# Side-chain replacements in a minibinder against a DUF2239 domain-containing protein

The target is a DUF2239 domain-containing protein from Pseudomonadota.

Target sequence: MSDLLSKPCTAFEGHRLLLAGPLVEVALAVKTATEGGSPNAILVFDDTTGHVVDLDLRGSTAEIIERLSRPPQTFVGRHRPPATEPAEPAKDEGTEARGRGRPKLGVVSREVTLLPKQWDWLATQPGGASAVLRRLVDDARRNGGERQARRAAQEAAYHFMQAIAGDLPGYEEATRALFANDRLRLEHRIADWPHDIRAHALRLAFGAPDAPTSESDRKETP

Starting binder: PSLDELLDQARRELQAAPIRDPDARERLERWYDRNLDFYRSNSPYAPSKNLRRILIARIREVAAQ

In silico complex, binder last:
Amino acid sequence: MSDLLSKPCTAFEGHRLLLAGPLVEVALAVKTATEGGSPNAILVFDDTTGHVVDLDLRGSTAEIIERLSRPPQTFVGRHRPPATEPAEPAKDEGTEARGRGRPKLGVVSREVTLLPKQWDWLATQPGGASAVLRRLVDDARRNGGERQARRAAQEAAYHFMQAIAGDLPGYEEATRALFANDRLRLEHRIADWPHDIRAHALRLAFGAPDAPTSESDRKETP
Amino acid sequence: PSLDELLDQARRELQAAPIRDPDARERLERWYDRNLDFYRSNSPYAPSKNLRRILIARIREVAAQ
């Protein structure tokens, strides 16, 4: 199944959540609602980026699914083919690599070039340069991934809020709380917003509320 | 049409909209100005393709209240 058809999206009819799910299901539901004469604008959001998604809902269900299955060629224009050399040098001498390294340790050696001051610093570290470099790479992968995910979530919530909630009372203070990564302050500032908008903004910014620590959440439980 | 010309159309919609609540109009106008400032500051790399549609849709929705 195409990743494009399964992209997580959420449709809003005015301030009310209409449907959340894969792009293909959301698109068909929006078509049905539009043909039913919905009095409000229906906006479809990409849940990863928070951006409004343009949908071409003309024609039959089959025609819509066909368009959604294609890459967005009309958006990119006349792109060049990627310069992919699938026959990159075959450095997968796996037998030789396995014979050189200890079995089941999962480490391989490669030559790297660093600045002299970087080598000097590594030489002063306990555990040796290889162990320090592995730790630094693992830390960078973990911390960079966590910071990148948080930033992406903040931006997704921001784009959603800007598109559908930017004229609601408290919007400016809500965006400040969002970028301060302050869940409790954000919840407080948007408490009077329409329920579906509030819930989706928090979901985009902080994910599922599977670890709430705030007493306010219990007061407002359904 | 340029980005400024597309946004001029949305501005005319805002000015003509029959919004009875002056606080709602003020918040909507600030919201409009924030979107305009954002896209002007980030023009070559900003996600701007739906900007006009988003602005006009929200203006009309508020005006219908």
């Amino acid at each position: 199944m195409s990743d494009l058809l399964s992209k997580p999206c959420t449709a809003f009819e005015g301030h009310r959540l209409l449907l959340a799910g894969p792009l293909v299901e959301v698109a068909l539901a929006v078509k049905t609602a539009t043909e039913g004469g919905s009095p409000n604008a229906i906006l479809v959001f990409d849940d990863t980026t928070g951006h409004v998604v343009d949908l071409d809902l003309r024609g039959s269900t089959a025609e819509i699914i066909e368009r959604l299955s294609r890459p967005p060629q009309t958006f990119v224009g006349r792109h060049r083919p990627p310069a992919t050399e699938p026959a990159e040098p075959a450095k997968d001498e796996g037998t030789e690599a396995r014979g050189r390294g200890r079995p089941k340790l999962g480490v391989v050696s490669r030559e790297v070039t660093l600045l002299p001051k970087q080598w000097d610093w590594l030489a002063t570290q306990p555990g040796g340069a290889s162990a320090v470099l592995r730790r630094l790479v693992d830390d960078a992968r973990r911390n960079g991934g966590e910071r990148q995910a948080r930033r992406a979530a903040q931006e997704a919530a921001y784009h959603f809020m800007q598109a559908i909630a930017g004229d609601l009372p408290g919007y400016e203070e809500a965006t400040r709380a969002l970028f301060a990564n302050d869940r409790l302050r954000l919840e407080h500032r948007i408490a009077d917003w329409p329920h579906d908008i509030r819930a989706h903004a928090l979901r985009l910014a902080f994910g599922a509320p599977d670890a709430p620590t705030s007493e306010s959440d219990r007061k407002e439980t359904p | 049409p340029s980005l400024d010309e597309l946004l001029d159309q949305a501005r005319r919609e805002l000015q003509a909209a029959p919004i009875r609540d002056p606080d709602a109009r003020e918040r909507l106008e600030r919201w409009y100005d924030r979107n305009l400032d954002f896209y002007r500051s980030n023009s070559p790399y900003a996600p701007s393709k739906n900007l006009r549609r988003i602005l006009i849709a929200r203006i009309r929705e508020v005006a219908a209240q």

All structures and binding outcomes here are computed predictions, with no experiments behind them.

## L51E

Replacing L51 in binder helix 3 with glutamate is predicted to stabilize the complex greatly. The leucine has no consistent contact with the target, whereas the glutamate rests against target V52 and A163. The binder also shifts, bringing its R30 against target E172 and its Y45 against target Y158 and H159. The gain may therefore owe as much to the new seating as to the local contacts. This variant becomes the running best.

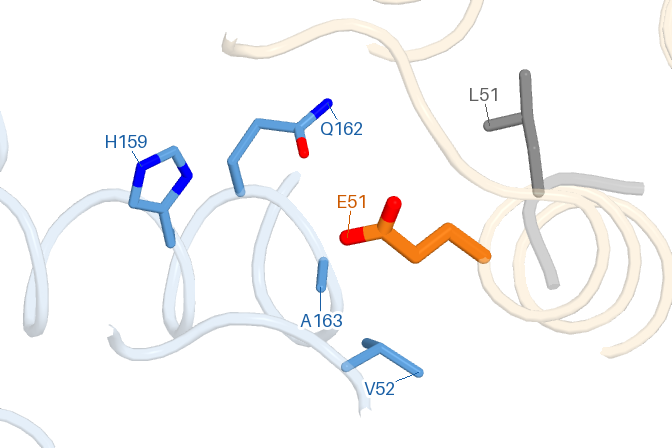
L51E near target V52, H159, Q162 and A163, with the old binder laid onto the new pose, the old side chain gray, the new one orange and target residues blue. Throughout, dashed lines are the polar contacts of just the one model drawn; the discussion ignores those that don't recur across predictions.

## W31L

With W31L in helix 2, the variant is expected to be a much weaker binder than the running best. The tryptophan hydrogen-bonds to the backbone of target Q162 and lies against I164, G166 and D167. Leucine keeps only the G166 contact. It has neither a side-chain donor nor a broad ring, and losing both probably explains the size of the drop. W31 stays.

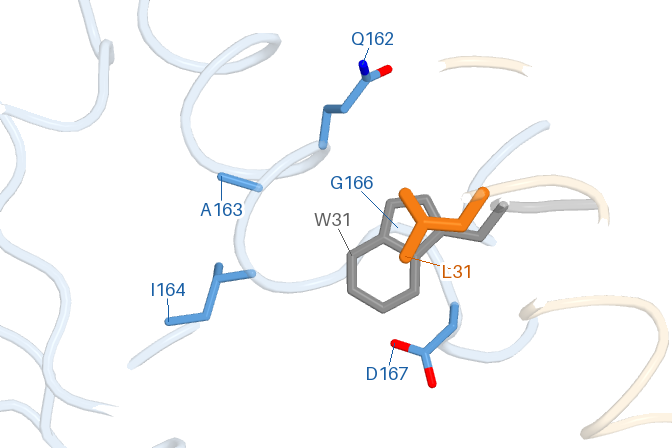
W31L beside target Q162, A163, I164, G166 and D167.

## F38D

The F38D variant, also in helix 2, is predicted to bind worse. Phenylalanine sits against target Y158 and Q162, which aspartate hardly reaches. A short, charged side chain seems a poor substitute for a ring covering this surface, so F38 is kept.

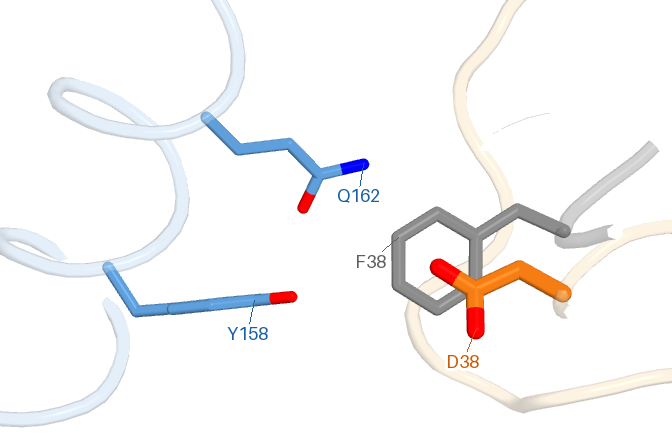
F38D with target Y158 and Q162.

## R12E

The replacement R12E in binder helix 1 is predicted to be harmless, though it brings no benefit. Neither arginine nor glutamate makes a lasting contact with the target, which is probably why even a charge reversal passes unnoticed. The running best retains R12.

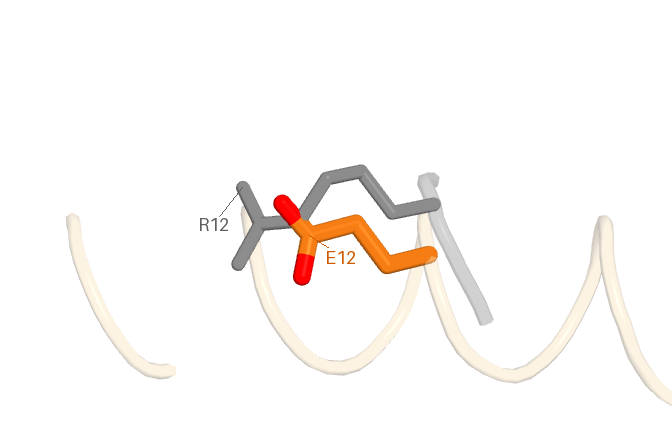
R12E, with no target residue close enough to be drawn.

## W31Q

Putting glutamine in place of binder W31 is expected to reduce affinity. Glutamine preserves the hydrogen bond to the backbone of target Q162 and the contact with G166, but gives up I164 and D167. The penalty is smaller than with leucine, which suggests that the hydrogen bond has value but cannot make up for the missing ring. The replacement is dropped.

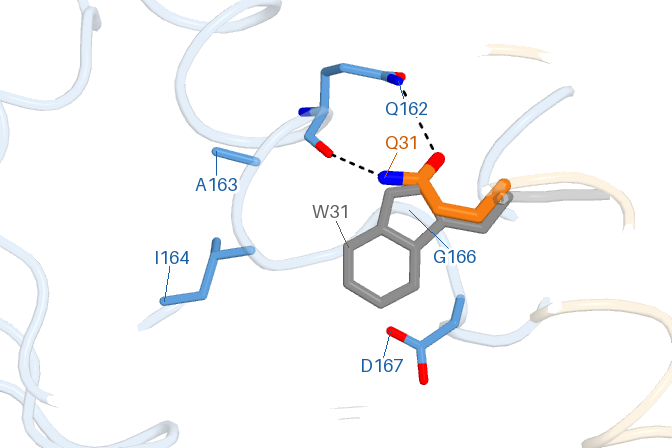
W31Q alongside target Q162, A163, I164, G166 and D167.

## N50P

N50P, in binder helix 3, is expected to enhance affinity. The asparagine hydrogen-bonds to target D54, and proline trades that bond for close packing against V52 and D54. An exposed hydrogen bond competes with water and may be worth less than a snug ring. Proline also restricts the backbone, which can help near the start of a helix, though this variant cannot separate the two effects. P50 joins E51 in the running best.

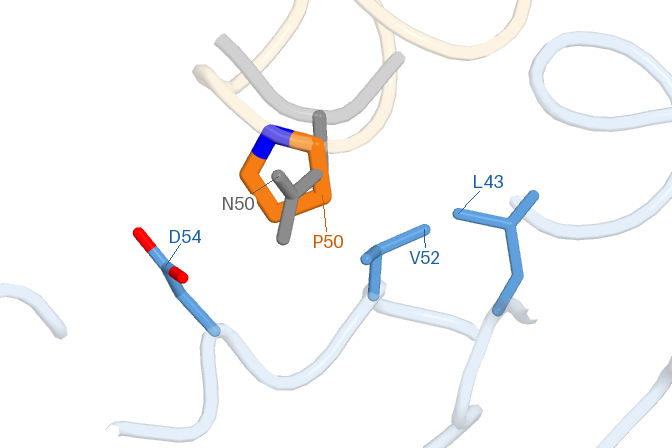
N50P with target L43, V52 and D54.

## R34H

Histidine at binder position 34, in helix 2, is predicted to destabilize the complex severely. The arginine hydrogen-bonds to target Q162 and the backbone of G166, leans on Y171 and forms a salt bridge with E172. Histidine only grazes E172, and the binder moves. Being shorter and mostly uncharged at neutral pH, it presumably cannot span these partners or pair well with the acid. R34 remains.

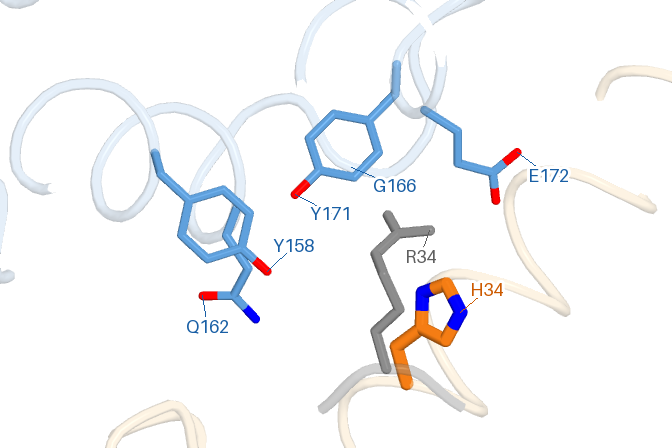
R34H among target Y158, Q162, G166, Y171 and E172.

## E51M

Exchanging binder E51 for methionine is predicted to be harmful. Both side chains touch target V52 and A163, so the local contacts do not explain the difference. Elsewhere, binder R34 loses its hydrogen bond to target Q162, hinting at an indirect effect on helix 2. The running best keeps E51.

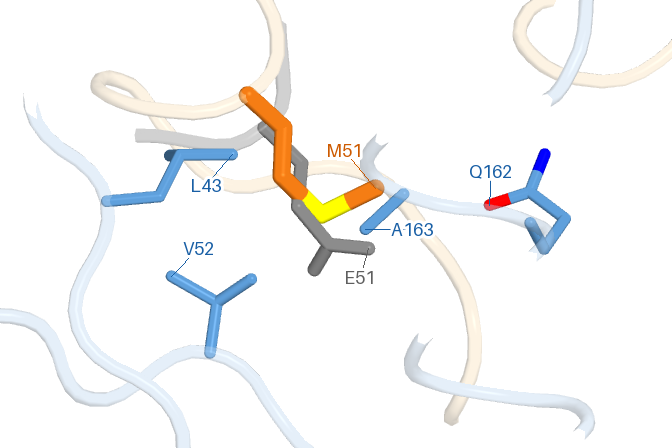
E51M near target L43, V52, Q162 and A163.

## W31F

The W31F variant is expected to be a weaker binder. Phenylalanine still meets target G166 and D167, but it lacks the indole NH that bonds to the backbone of Q162. The binder settles differently and loses contacts elsewhere: its R34 no longer bonds to target Q162, its I54 leaves target A41, and its R58 stops packing against target D167. An aromatic ring alone appears insufficient, and tryptophan is retained.

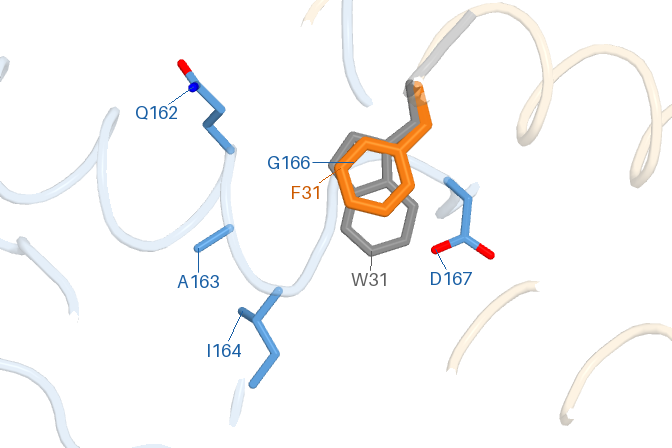
W31F next to target Q162, A163, I164, G166 and D167.

## R34N

With asparagine replacing R34, the binder is predicted to bind worse. The hydrogen bonds to target Q162 and G166, the Y171 contact and the salt bridge all disappear, leaving a faint touch on E172. In the shifted pose, binder Y45 gains a hydrogen bond to target E155, which may be why the cost is lower than with histidine. Both replacements point to a need for arginine's reach and charge, and R34 stays.

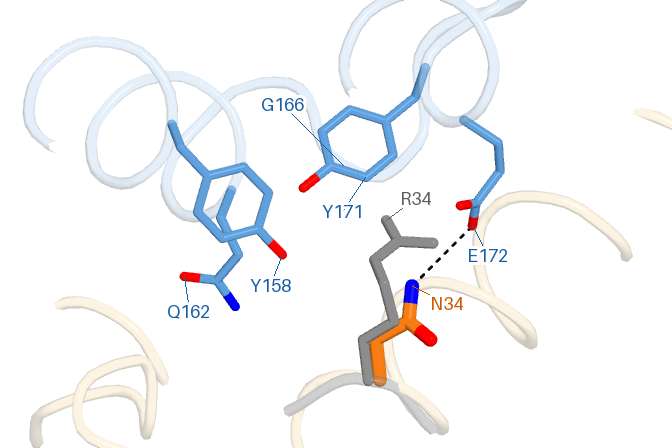
R34N with target Y158, Q162, G166, Y171 and E172.

## E51D

Shortening binder E51 to aspartate is expected to reduce affinity sharply. Aspartate keeps the charge and the contact with target V52 but no longer reaches A163. A new hydrogen bond from binder Y45 to target E155 does not compensate, and the variant is set aside.

Methionine offers length without charge, aspartate offers charge without length, and leucine has neither glutamate's reach nor its charge. A reasonable inference is that this position needs both, although no salt bridge appears that would account for the role of the charge.

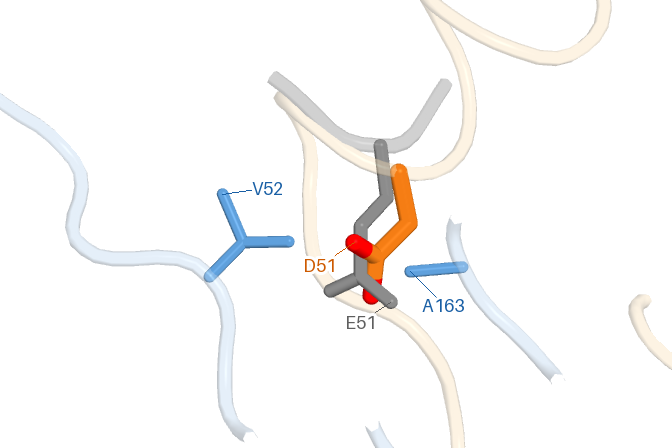
E51D beside target V52 and A163.

## I54Y

The replacement I54Y in binder helix 3 is predicted to be helpful. Isoleucine contacts target A41 and L43. Tyrosine keeps both, extends to G14 and I164, and hydrogen-bonds to the backbone of G14. Binder Y45 also gains a hydrogen bond to target E155. The larger side chain probably fills this mostly nonpolar patch more completely. Y54 is carried forward with P50 and E51.

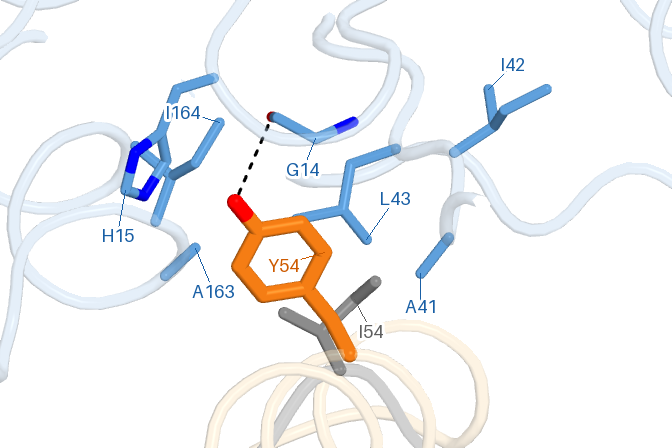
I54Y among target G14, H15, A41, I42, L43, A163 and I164.

## Y45M

Y45M, in a binder loop, leaves predicted affinity about the same. Methionine cannot make tyrosine's hydrogen bond to target E155, but it still lies against Y158 and H159 and adds Q162. Meanwhile, binder F38 loses touch with target Y158. Either the gains and losses balance, or the E155 bond contributes little. The running best keeps Y45.

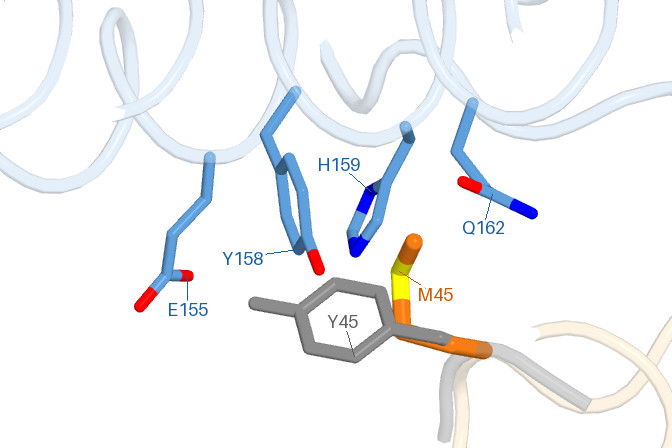
Y45M with target E155, Y158, H159 and Q162.

## Y54F

Removing the hydroxyl from binder Y54 gives a variant, Y54F, that is predicted to bind about as well as the running best. Phenylalanine loses the hydrogen bond to the backbone of target G14 while preserving the packing against G14, A41, L43 and I164. This suggests that tyrosine's advantage over isoleucine comes mainly from its ring. With nothing gained, Y54 stays.

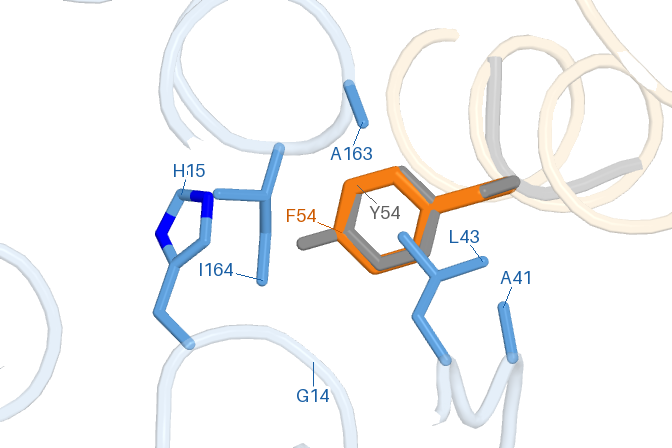
Y54F near target G14, H15, A41, L43, A163 and I164.

## R27I

R27I, in binder helix 2, is predicted to be very harmful. The arginine hydrogen-bonds to the backbone of target D167 and runs along D167 and P169. The isoleucine variant cannot be placed reliably on the target, so its contacts are unknown. A short, branched side chain with no donor plausibly fails to hold this target loop, but the explanation is tentative. R27 is kept.

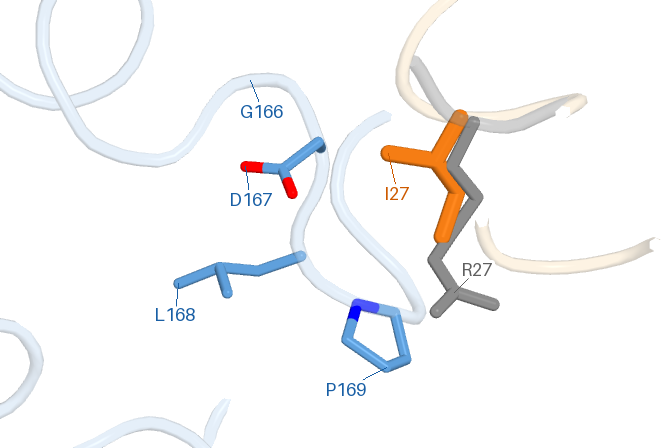
R27I, with the variant laid onto the earlier design's pose, beside target G166, D167, L168 and P169.

## N50P, E51 and Y54 together

The best design overall carries N50P, L51E and I54Y. It is expected to be a much stronger binder than the start, and its interface is modelled with confidence.

Final binder: PSLDELLDQARRELQAAPIRDPDARERLERWYDRNLDFYRSNSPYAPSKPERRYLIARIREVAAQ

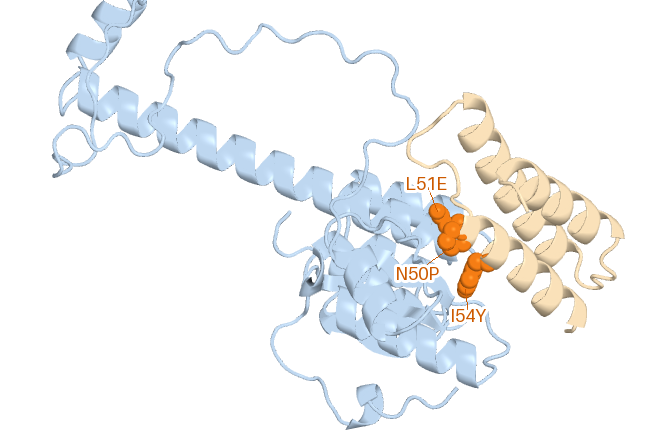
The whole final complex, with the target pale blue, the binder pale orange and the side chains that differ from the start as orange spheres.

## What this target wants from a binder

The predictions favor a helix that presents long hydrogen-bond donors to the target stretch from Q162 to E172. Binder R27 holds the backbone of target D167, binder W31 combines a broad ring with a bond to the backbone of target Q162, and binder R34 links target Q162, G166, Y171 and E172. Binder R30 and R58 add salt bridges to target E172 and D167, respectively, though no variant tests them.

In binder helix 3, the predictions favor proline at 50 against target V52 and D54, glutamate at 51 against target V52 and A163, and tyrosine or phenylalanine at 54 over target G14, A41, L43 and I164. Around target Y158, they prefer phenylalanine to aspartate at binder position 38 and accept either tyrosine or methionine at 45.

The replacements to avoid, by these predictions, are those that shorten binder R27 or R34, put a small acid at 38, or keep only part of what a side chain offers. W31F and E51D look conservative, yet the modelled interface appears to want both ring and donor at binder position 31, and both length and charge at 51.